# Minibinder design against a Nocardia DUF5753 protein

The target was a DUF5753 domain-containing protein from Nocardia.

Target sequence: MLADCSITTSASSQRQITRRTKPARVDGVLGETVLRRIIGGHSVMAAQLRHLADASPLPNITLRILPLAAGYPTGDQIDPFVVLQFGPDSRGEPVEPTIVYAEGFTSDMYSEELGTVERYTQAYRDIQRASMDETGSRTLLRETAREYQRE

Starting binder: MSALLYAIKVMVPVLINFARISRVVVRYTVNGEEREVEFIVSPDAEEEIEEALDEIFDSLEEGEEIELRMYKYNFFGEEKEVFERKFRIRKD

Predicted structure:
């Protein structure tokens, strides 16, 4: 039996959705700014947003967009982060401790400390609550991709 | 595939891509002998690392250890260790 692995991320890039995350469960929020910052030109943006939208209905993927109007749901700007959860194994125990990794200005942060994990997990819930639902997020991704395709 | 190996094979590419890792070092002990493999991250590096992890895991026995270290360049161009974790091998 494969271990259950969950990835929860507030990402600043589209990289968080990859084919290598299968069969891990991915729960992610992308800021609307990711859709607006043009990288690689309009046709590259259109292709990337279409790929995200096509991946979003997969049963192991939950993808939401945090709209610009939501501001900072955690009360202030928070650096991008990922939370990795591992388990349970065949005995019902976690395979490994939950970890948090966050980018920082001068140094990144890696932690397995329970208090830190709890703070980032709560931050993610606040961000997700302020985000568009999956259906609306997918629609926005597809509409934005179509806009980039219109030269 | 063991649950631990799967967890590592999810963790490594996620961290590489999320944090923009420049270098990965894998250390392990086989029959009391320490070994080390280093990967400079490139477009093909994730596949190379996955294949190496398969081989290393196959060579290790229950209770032996594997250590992952990851490095990236900070804003000032200094290479810093940003991740270090030891894993004790479990085959179930």
């Amino acid at each position: 039996m494969l271990a259950d692995c969950s990835i929860t991320t507030s990402a600043s890039s589209q990289r968080q959705i990859t084919r290598r995350t299968k069969p891990a469960r991915v729960d992610g929020v992308l800021g609307e700014t990711v859709l607006r910052r043009i990288i690689g030109g309009h046709s590259v943006m259109a292709a990337q947003l279409r790929h995200l939208a096509d991946a979003s209905p997969l049963p192991n993927i939950t993808l939401r967009i945090l709209p610009l109007a939501a501001g900072y749901p955690t009360g202030d700007q928070i650096d991008p982060f990922v939370v990795l959860q591992f388990g349970p194994d065949s005995r019902g125990e976690p395979v490994e401790p939950t970890i948090v990794y966050a980018e920082g200005f001068t140094s990144d942060m890696y932690s397995e400390e329970l208090g830190t994990v709890e703070r980032y997990t709560q931050a993610y819930r606040d961000i997700q609550r302020a985000s568009m639902d999956e259906t609306g997020s997918r629609t926005l991704l597809r509409e934005t991709a179509r806009e980039y395709q219109r030269e | 595939m063991s649950a631990l190996l799967y967890a590592i094979k999810v963790m490594v590419p996620v961290l590489i891509n999320f944090a923009r890792i420049s270098r990965v070092v894998v250390r392990y002990t086989v029959n009391g002998e320490e070994r080390e493999v280093e990967f400079i991250v490139s477009p093909d590096a994730e596949e190379e690392i996955e294949e190496a992890l398969d081989e290393i895991f196959d060579s290790l026995e229950e209770g032996e250890e594997i250590e992952l270290r990851m490095y990236k360049y900070n804003f000032f161009g200094e290479e810093k260790e940003v991740f270090e974790r030891k894993f004790r091998i479990r085959k179930d």

All structures and effects on binding described here came from computation, not experiment.

## 1. Met11Ser

Binder Met11, in the first helix, lay against target Leu84, Phe86 and Ile99. With serine there, predicted affinity decreased sharply. No reliable pose emerged, probably because a short polar side chain could not cover this hydrophobic patch.

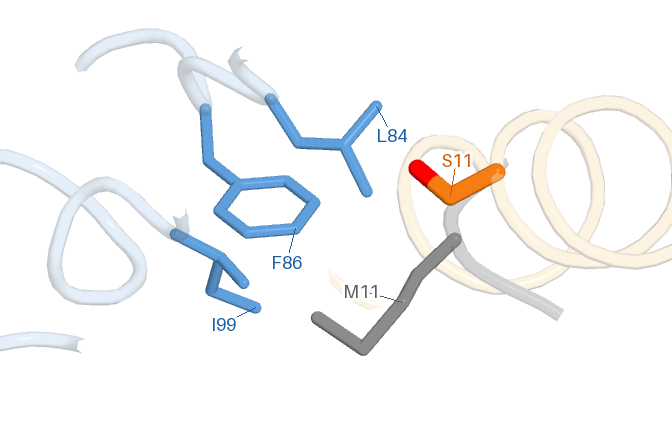
Met11Ser beside target Leu84, Phe86 and Ile99, with the old side chain gray, the new one orange and target residues blue. Only one of the repeated predictions is pictured each time, with dashes for its possible hydrogen bonds; only those that persist from model to model count as bonds in the text.

## 2. Phe75Pro

Phe75, in a binder loop, had no lasting target contact. The predicted effect of proline was positive, making this the running best. Pro75 and neighboring Phe76 now met target Phe105, and binder Arg85 gained a hydrogen bond to target Tyr110. Proline may have stiffened the loop in a useful shape.

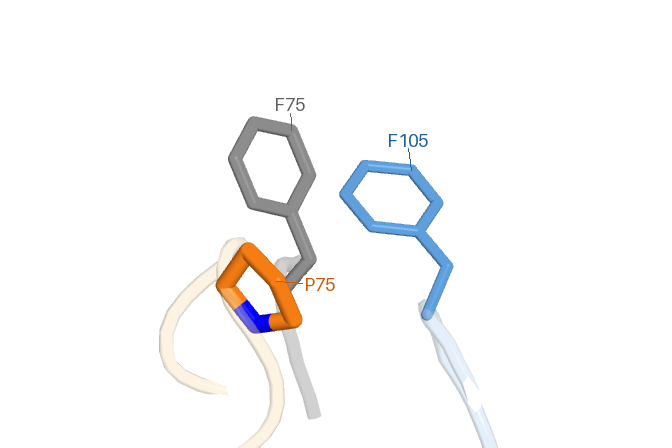
Phe75Pro beside target Phe105.

## 3. Arg85Glu

In the binder's fourth strand, Arg85 formed salt bridges with target Glu96 and Glu112 and hydrogen-bonded to Tyr110. The glutamate variant was far less likely to bind, by the model. It had no dependable placement, plausibly because the target's glutamates repelled the new negative charge.

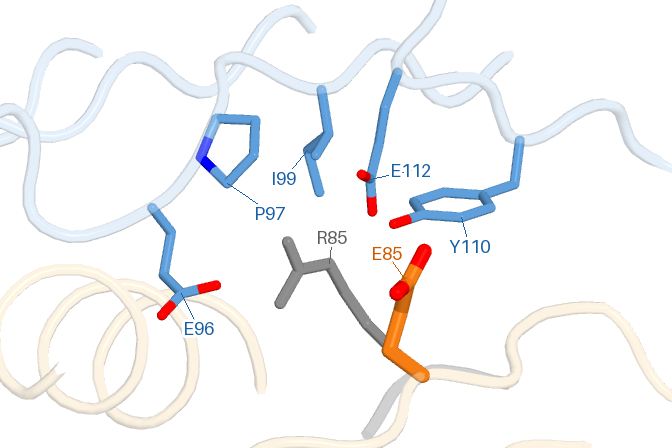
Arg85Glu overlaid on the earlier pose, near target Glu96, Tyr110 and Glu112.

## 4. Ser2Ile, Pro75Val and Arg90Lys

Among these binder loop residues, Ser2 had no steady contact, Pro75 touched target Phe105, and Arg90 engaged target Glu96 and the Val95 backbone. The predicted effect was strongly negative. The pose became uncertain; losing proline's rigidity or arginine's reach might have mattered, but no mutation was isolated.

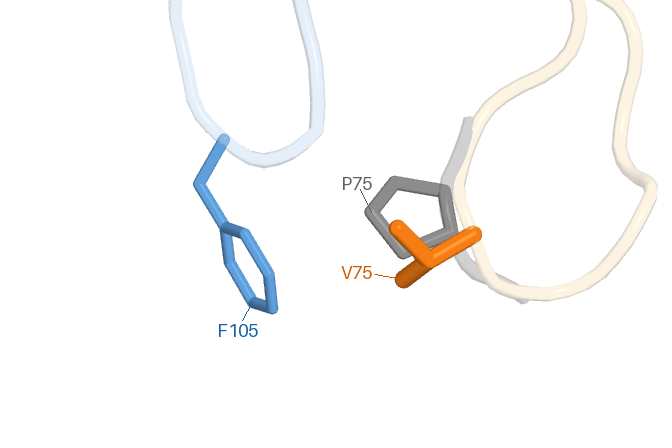
Pro75Val overlaid on the earlier pose, near target Phe105.

## 5. Ser2Ala, Asn17Asp and Phe87Lys

Binder Ser2 lacked a steady partner, helical Asn17 grazed target Gln16, and Phe87, in the fourth strand, rested on target Glu96. Predicted affinity decreased greatly. Ala2 and Asp17 made no lasting contacts. Lys87 formed a salt bridge with Glu96, while binder Arg90 lost its bonds to Glu96 and Val95. Lysine may have displaced the arginine, though the other mutations could also have contributed.

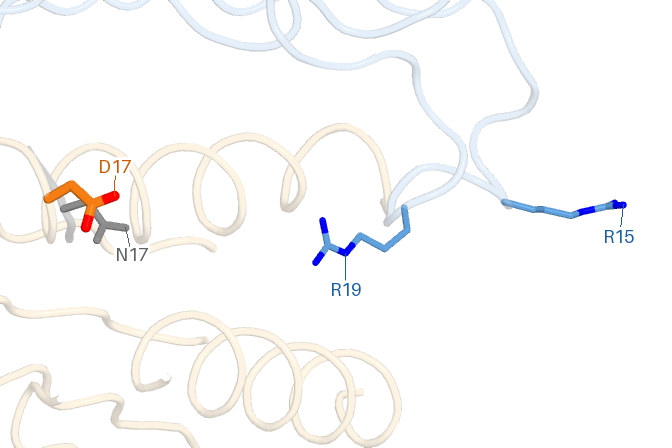
Asn17Asp near target Arg15 and Arg19.

## 6. Lys72Glu

Lys72, in the binder's third strand, paired with target Glu103 and Asp108. Reversing its charge had a large negative predicted effect. The model found no convincing pose, suggesting that this second acidic patch also repelled a carboxylate.

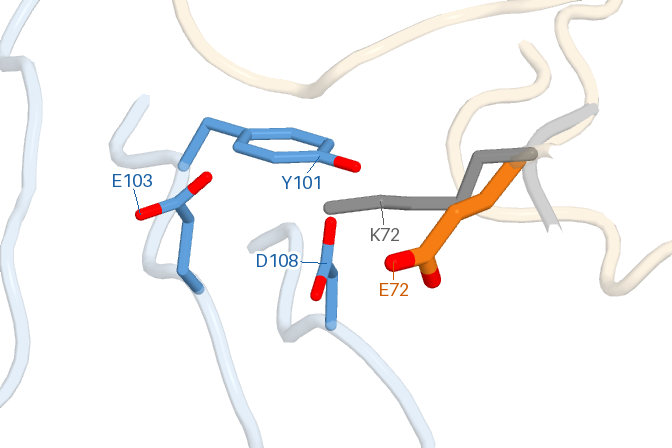
Lys72Glu overlaid on the earlier pose, near target Glu103 and Asp108.

## 7. Phe76Gln

Binder loop residue Phe76 leaned on target Phe105 and Thr106. Glutamine left predicted affinity essentially unchanged, and the running best stood. The pose shifted, Gln76 found no steady partner, and Pro75 left Phe105. These contacts therefore seemed dispensable, so the gain in step 2 may have had another source.

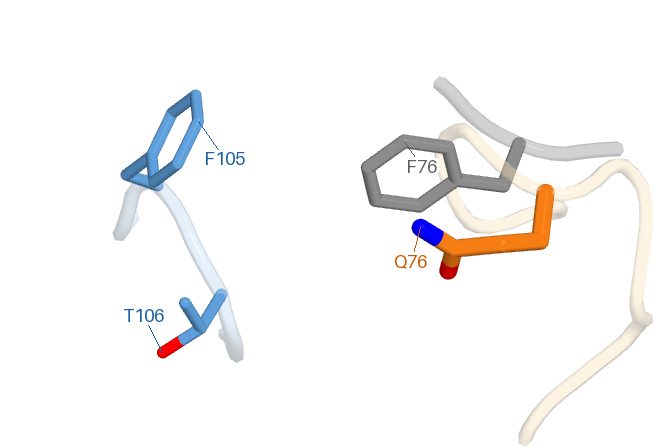
Phe76Gln near target Phe105 and Thr106.

## 8. Phe18Tyr

From the binder's first helix, Phe18 nestled among target Pro80, Phe81, Val82, Tyr101 and Glu103. By the model, the tyrosine variant was much less likely to bind. Tyr18 hydrogen-bonded to the backbone of Pro80 and Phe81 but no longer packed against Pro80 or Glu103. The new bonds perhaps failed to repay the cost of burying a hydroxyl and reseating the ring.

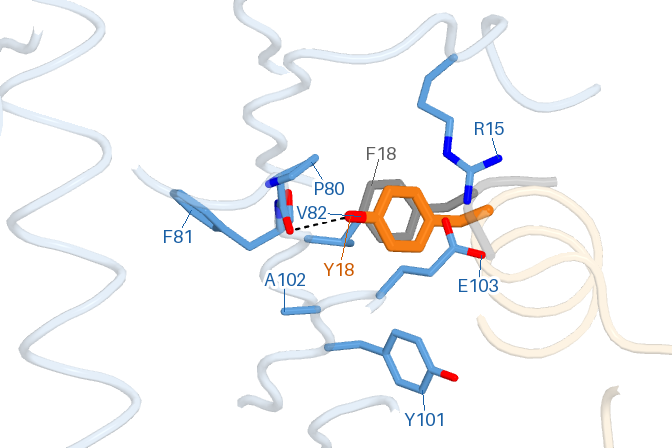
Phe18Tyr among target Pro80, Phe81, Val82, Tyr101 and Glu103.

## 9. Ala3Ile, Ala7Ile and Lys72Arg

The binder's helical Ala3 and Ala7 touched target Val95 and Phe86, respectively, while Lys72 paired with target Glu103 and Asp108. Together, the mutations decreased predicted affinity steeply. No trustworthy pose remained. Bulky isoleucines may have crowded a close-fitting helix face, although arginine's share was unknown.

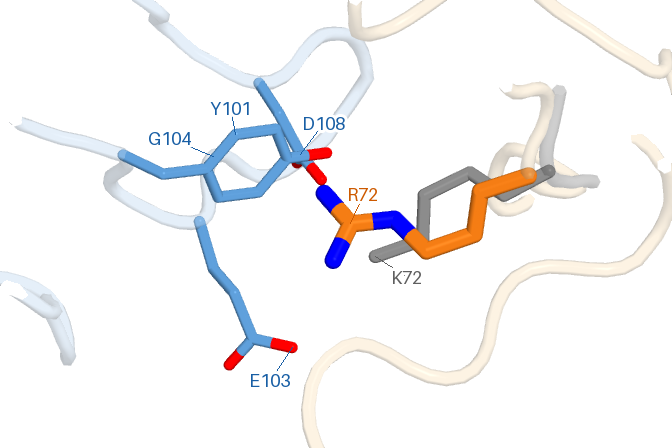
Lys72Arg overlaid on the earlier pose, near target Glu103 and Asp108.

## 10. Pro13Asn

Pro13, within the binder's first helix, only brushed target Arg19. Predicted affinity increased with asparagine, and this became the running best. Asn13 made no steady contact, but binder Val10, Met11 and Val14 gained packing against target Phe86, Glu96 and Val82, respectively. Removing proline, which interrupts helical hydrogen bonding, probably let the helix settle more closely.

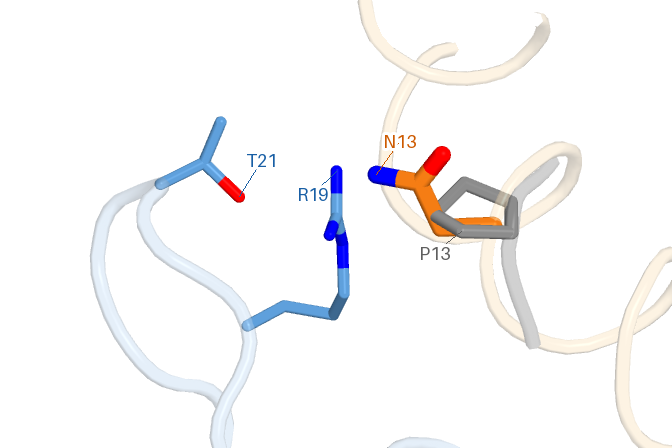
Pro13Asn near target Arg19 and Thr21.

## 11. Arg85Asp

Binder Arg85 still engaged target Glu96, Glu112 and Tyr110. For aspartate, the predicted effect was negative. Asp85 kept a hydrogen bond to Tyr110 but sat close to both glutamates. The pose moved, separating binder Val10 from target Phe86 and binder Glu50 from target Arg20. As in step 3, charge repulsion was the likely cause.

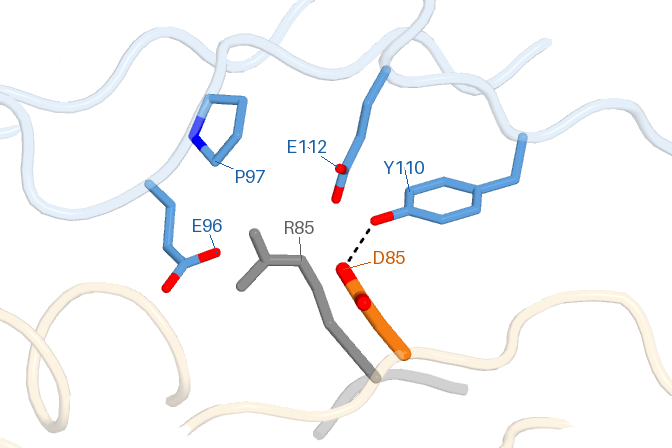
Arg85Asp near target Glu96, Tyr110 and Glu112.

## 12. Pro43Arg, Glu47Arg and Lys72Arg

Binder loop residue Pro43 had no steady contact, Glu47 in the second helix skimmed target Arg19, and Lys72 bridged target Glu103 and Asp108. This variant was less likely to bind, by the model. Arg43 found no partner, and Arg47 grazed target Arg20. Arg72 kept Asp108 but traded Glu103 for a hydrogen bond to the target's Gly104 backbone. The lost salt bridge or the added positive charge near target arginines could have been responsible.

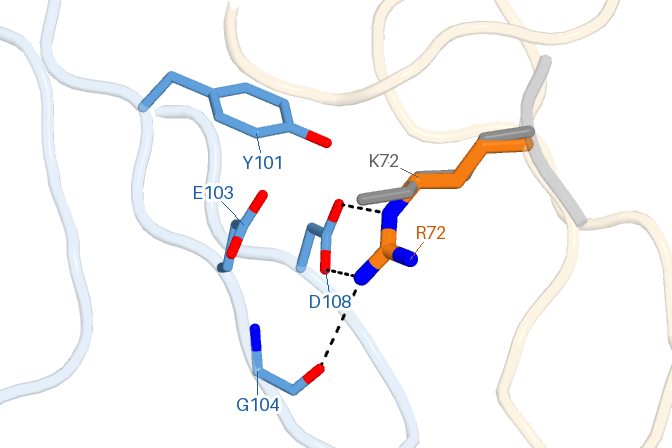
Lys72Arg near target Glu103, Gly104 and Asp108.

## 13. Lys80Arg

Lys80, in the binder's fourth strand, had no persistent target contact. The predicted effect of arginine was neutral, so it was not kept. Arg80 likewise found no partner, consistent with a tolerant position. Binder Glu50 lost its salt bridge to target Arg20 at no evident cost.

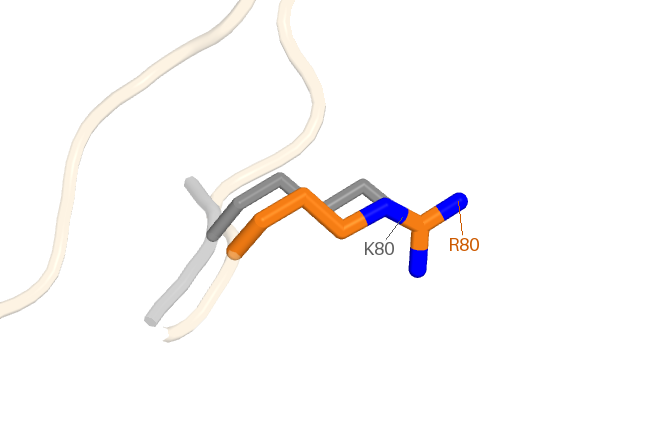
Lys80Arg, with no target residue close enough to be drawn.

## 14. Ala3Ser

Near the start of the binder's first helix, Ala3 touched target Val95. Predicted affinity held steady with serine, leaving the running best unchanged. Ser3 kept that contact and added a hydrogen bond to the target's Met1 backbone, probably worth little at a flexible chain end.

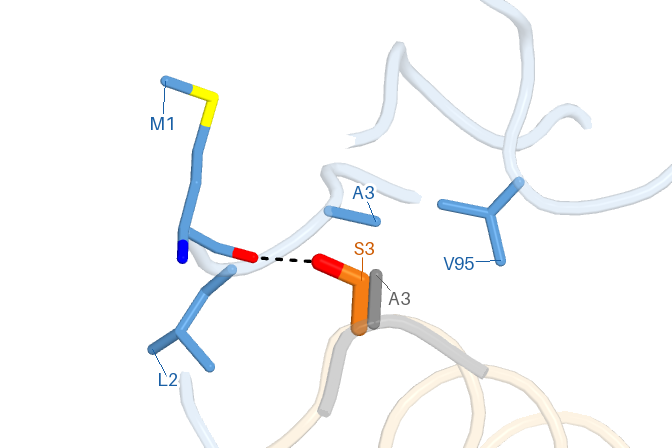
Ala3Ser near target Met1 and Val95.

## 15. Leu68Ile, Lys80Arg and Arg85Lys

Binder strand residues Leu68 and Lys80 had no steady target contacts, whereas Arg85 engaged target Glu96, Glu112 and Tyr110. The predicted effect was positive, and all three mutations entered the running best.

Ile68 and Arg80 remained without partners. Lys85 kept both salt bridges, lost the Tyr110 hydrogen bond and packed against target Glu96 and Ile99. Binder Met11 gained contact with target Leu84, and binder Phe83 with target Tyr101, while binder Ala3, Leu4 and Val10 lost some packing. Lys80Arg alone had been neutral, so a better fit for Lys85 or internal repacking by Ile68 seemed plausible, but neither was tested separately.

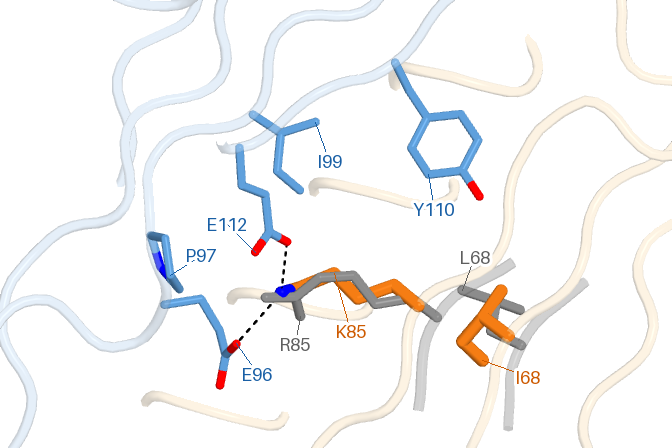
Arg85Lys and Leu68Ile, with target Glu96, Ile99, Tyr110 and Glu112.

## What this target wants from a binder

The best design overall carried Pro13Asn, Leu68Ile, Phe75Pro, Lys80Arg and Arg85Lys. Its interface was modelled with confidence, and it was predicted to be far more likely to bind than the starting design.

Final binder: MSALLYAIKVMVNVLINFARISRVVVRYTVNGEEREVEFIVSPDAEEEIEEALDEIFDSLEEGEEIEIRMYKYNPFGEEREVFEKKFRIRKD

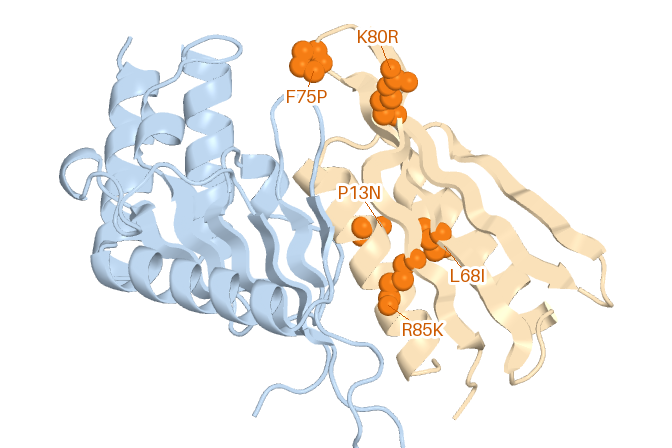
The final complex, with the target pale blue, the binder pale orange and side chains that differ from the start as orange spheres.

The predictions favored a hydrophobic helix face, with binder Met11 against target Leu84 and Phe86, and binder Phe18 among target Pro80, Phe81, Val82 and Tyr101. They also favored positive charges at both acidic patches: lysine at binder position 72 for target Glu103 and Asp108, and lysine or arginine at binder position 85 for target Glu96 and Glu112. Proline suited the binder's loop at position 75, while asparagine served better than proline in its helix at position 13.

On the binder, the predictions argued against acidic residues at 72 or 85, serine at 11 and tyrosine at 18. More tentatively, since these changed only in combinations, they favored keeping positions 3 and 7 small and preserving Arg90's bonds to target Val95 and Glu96.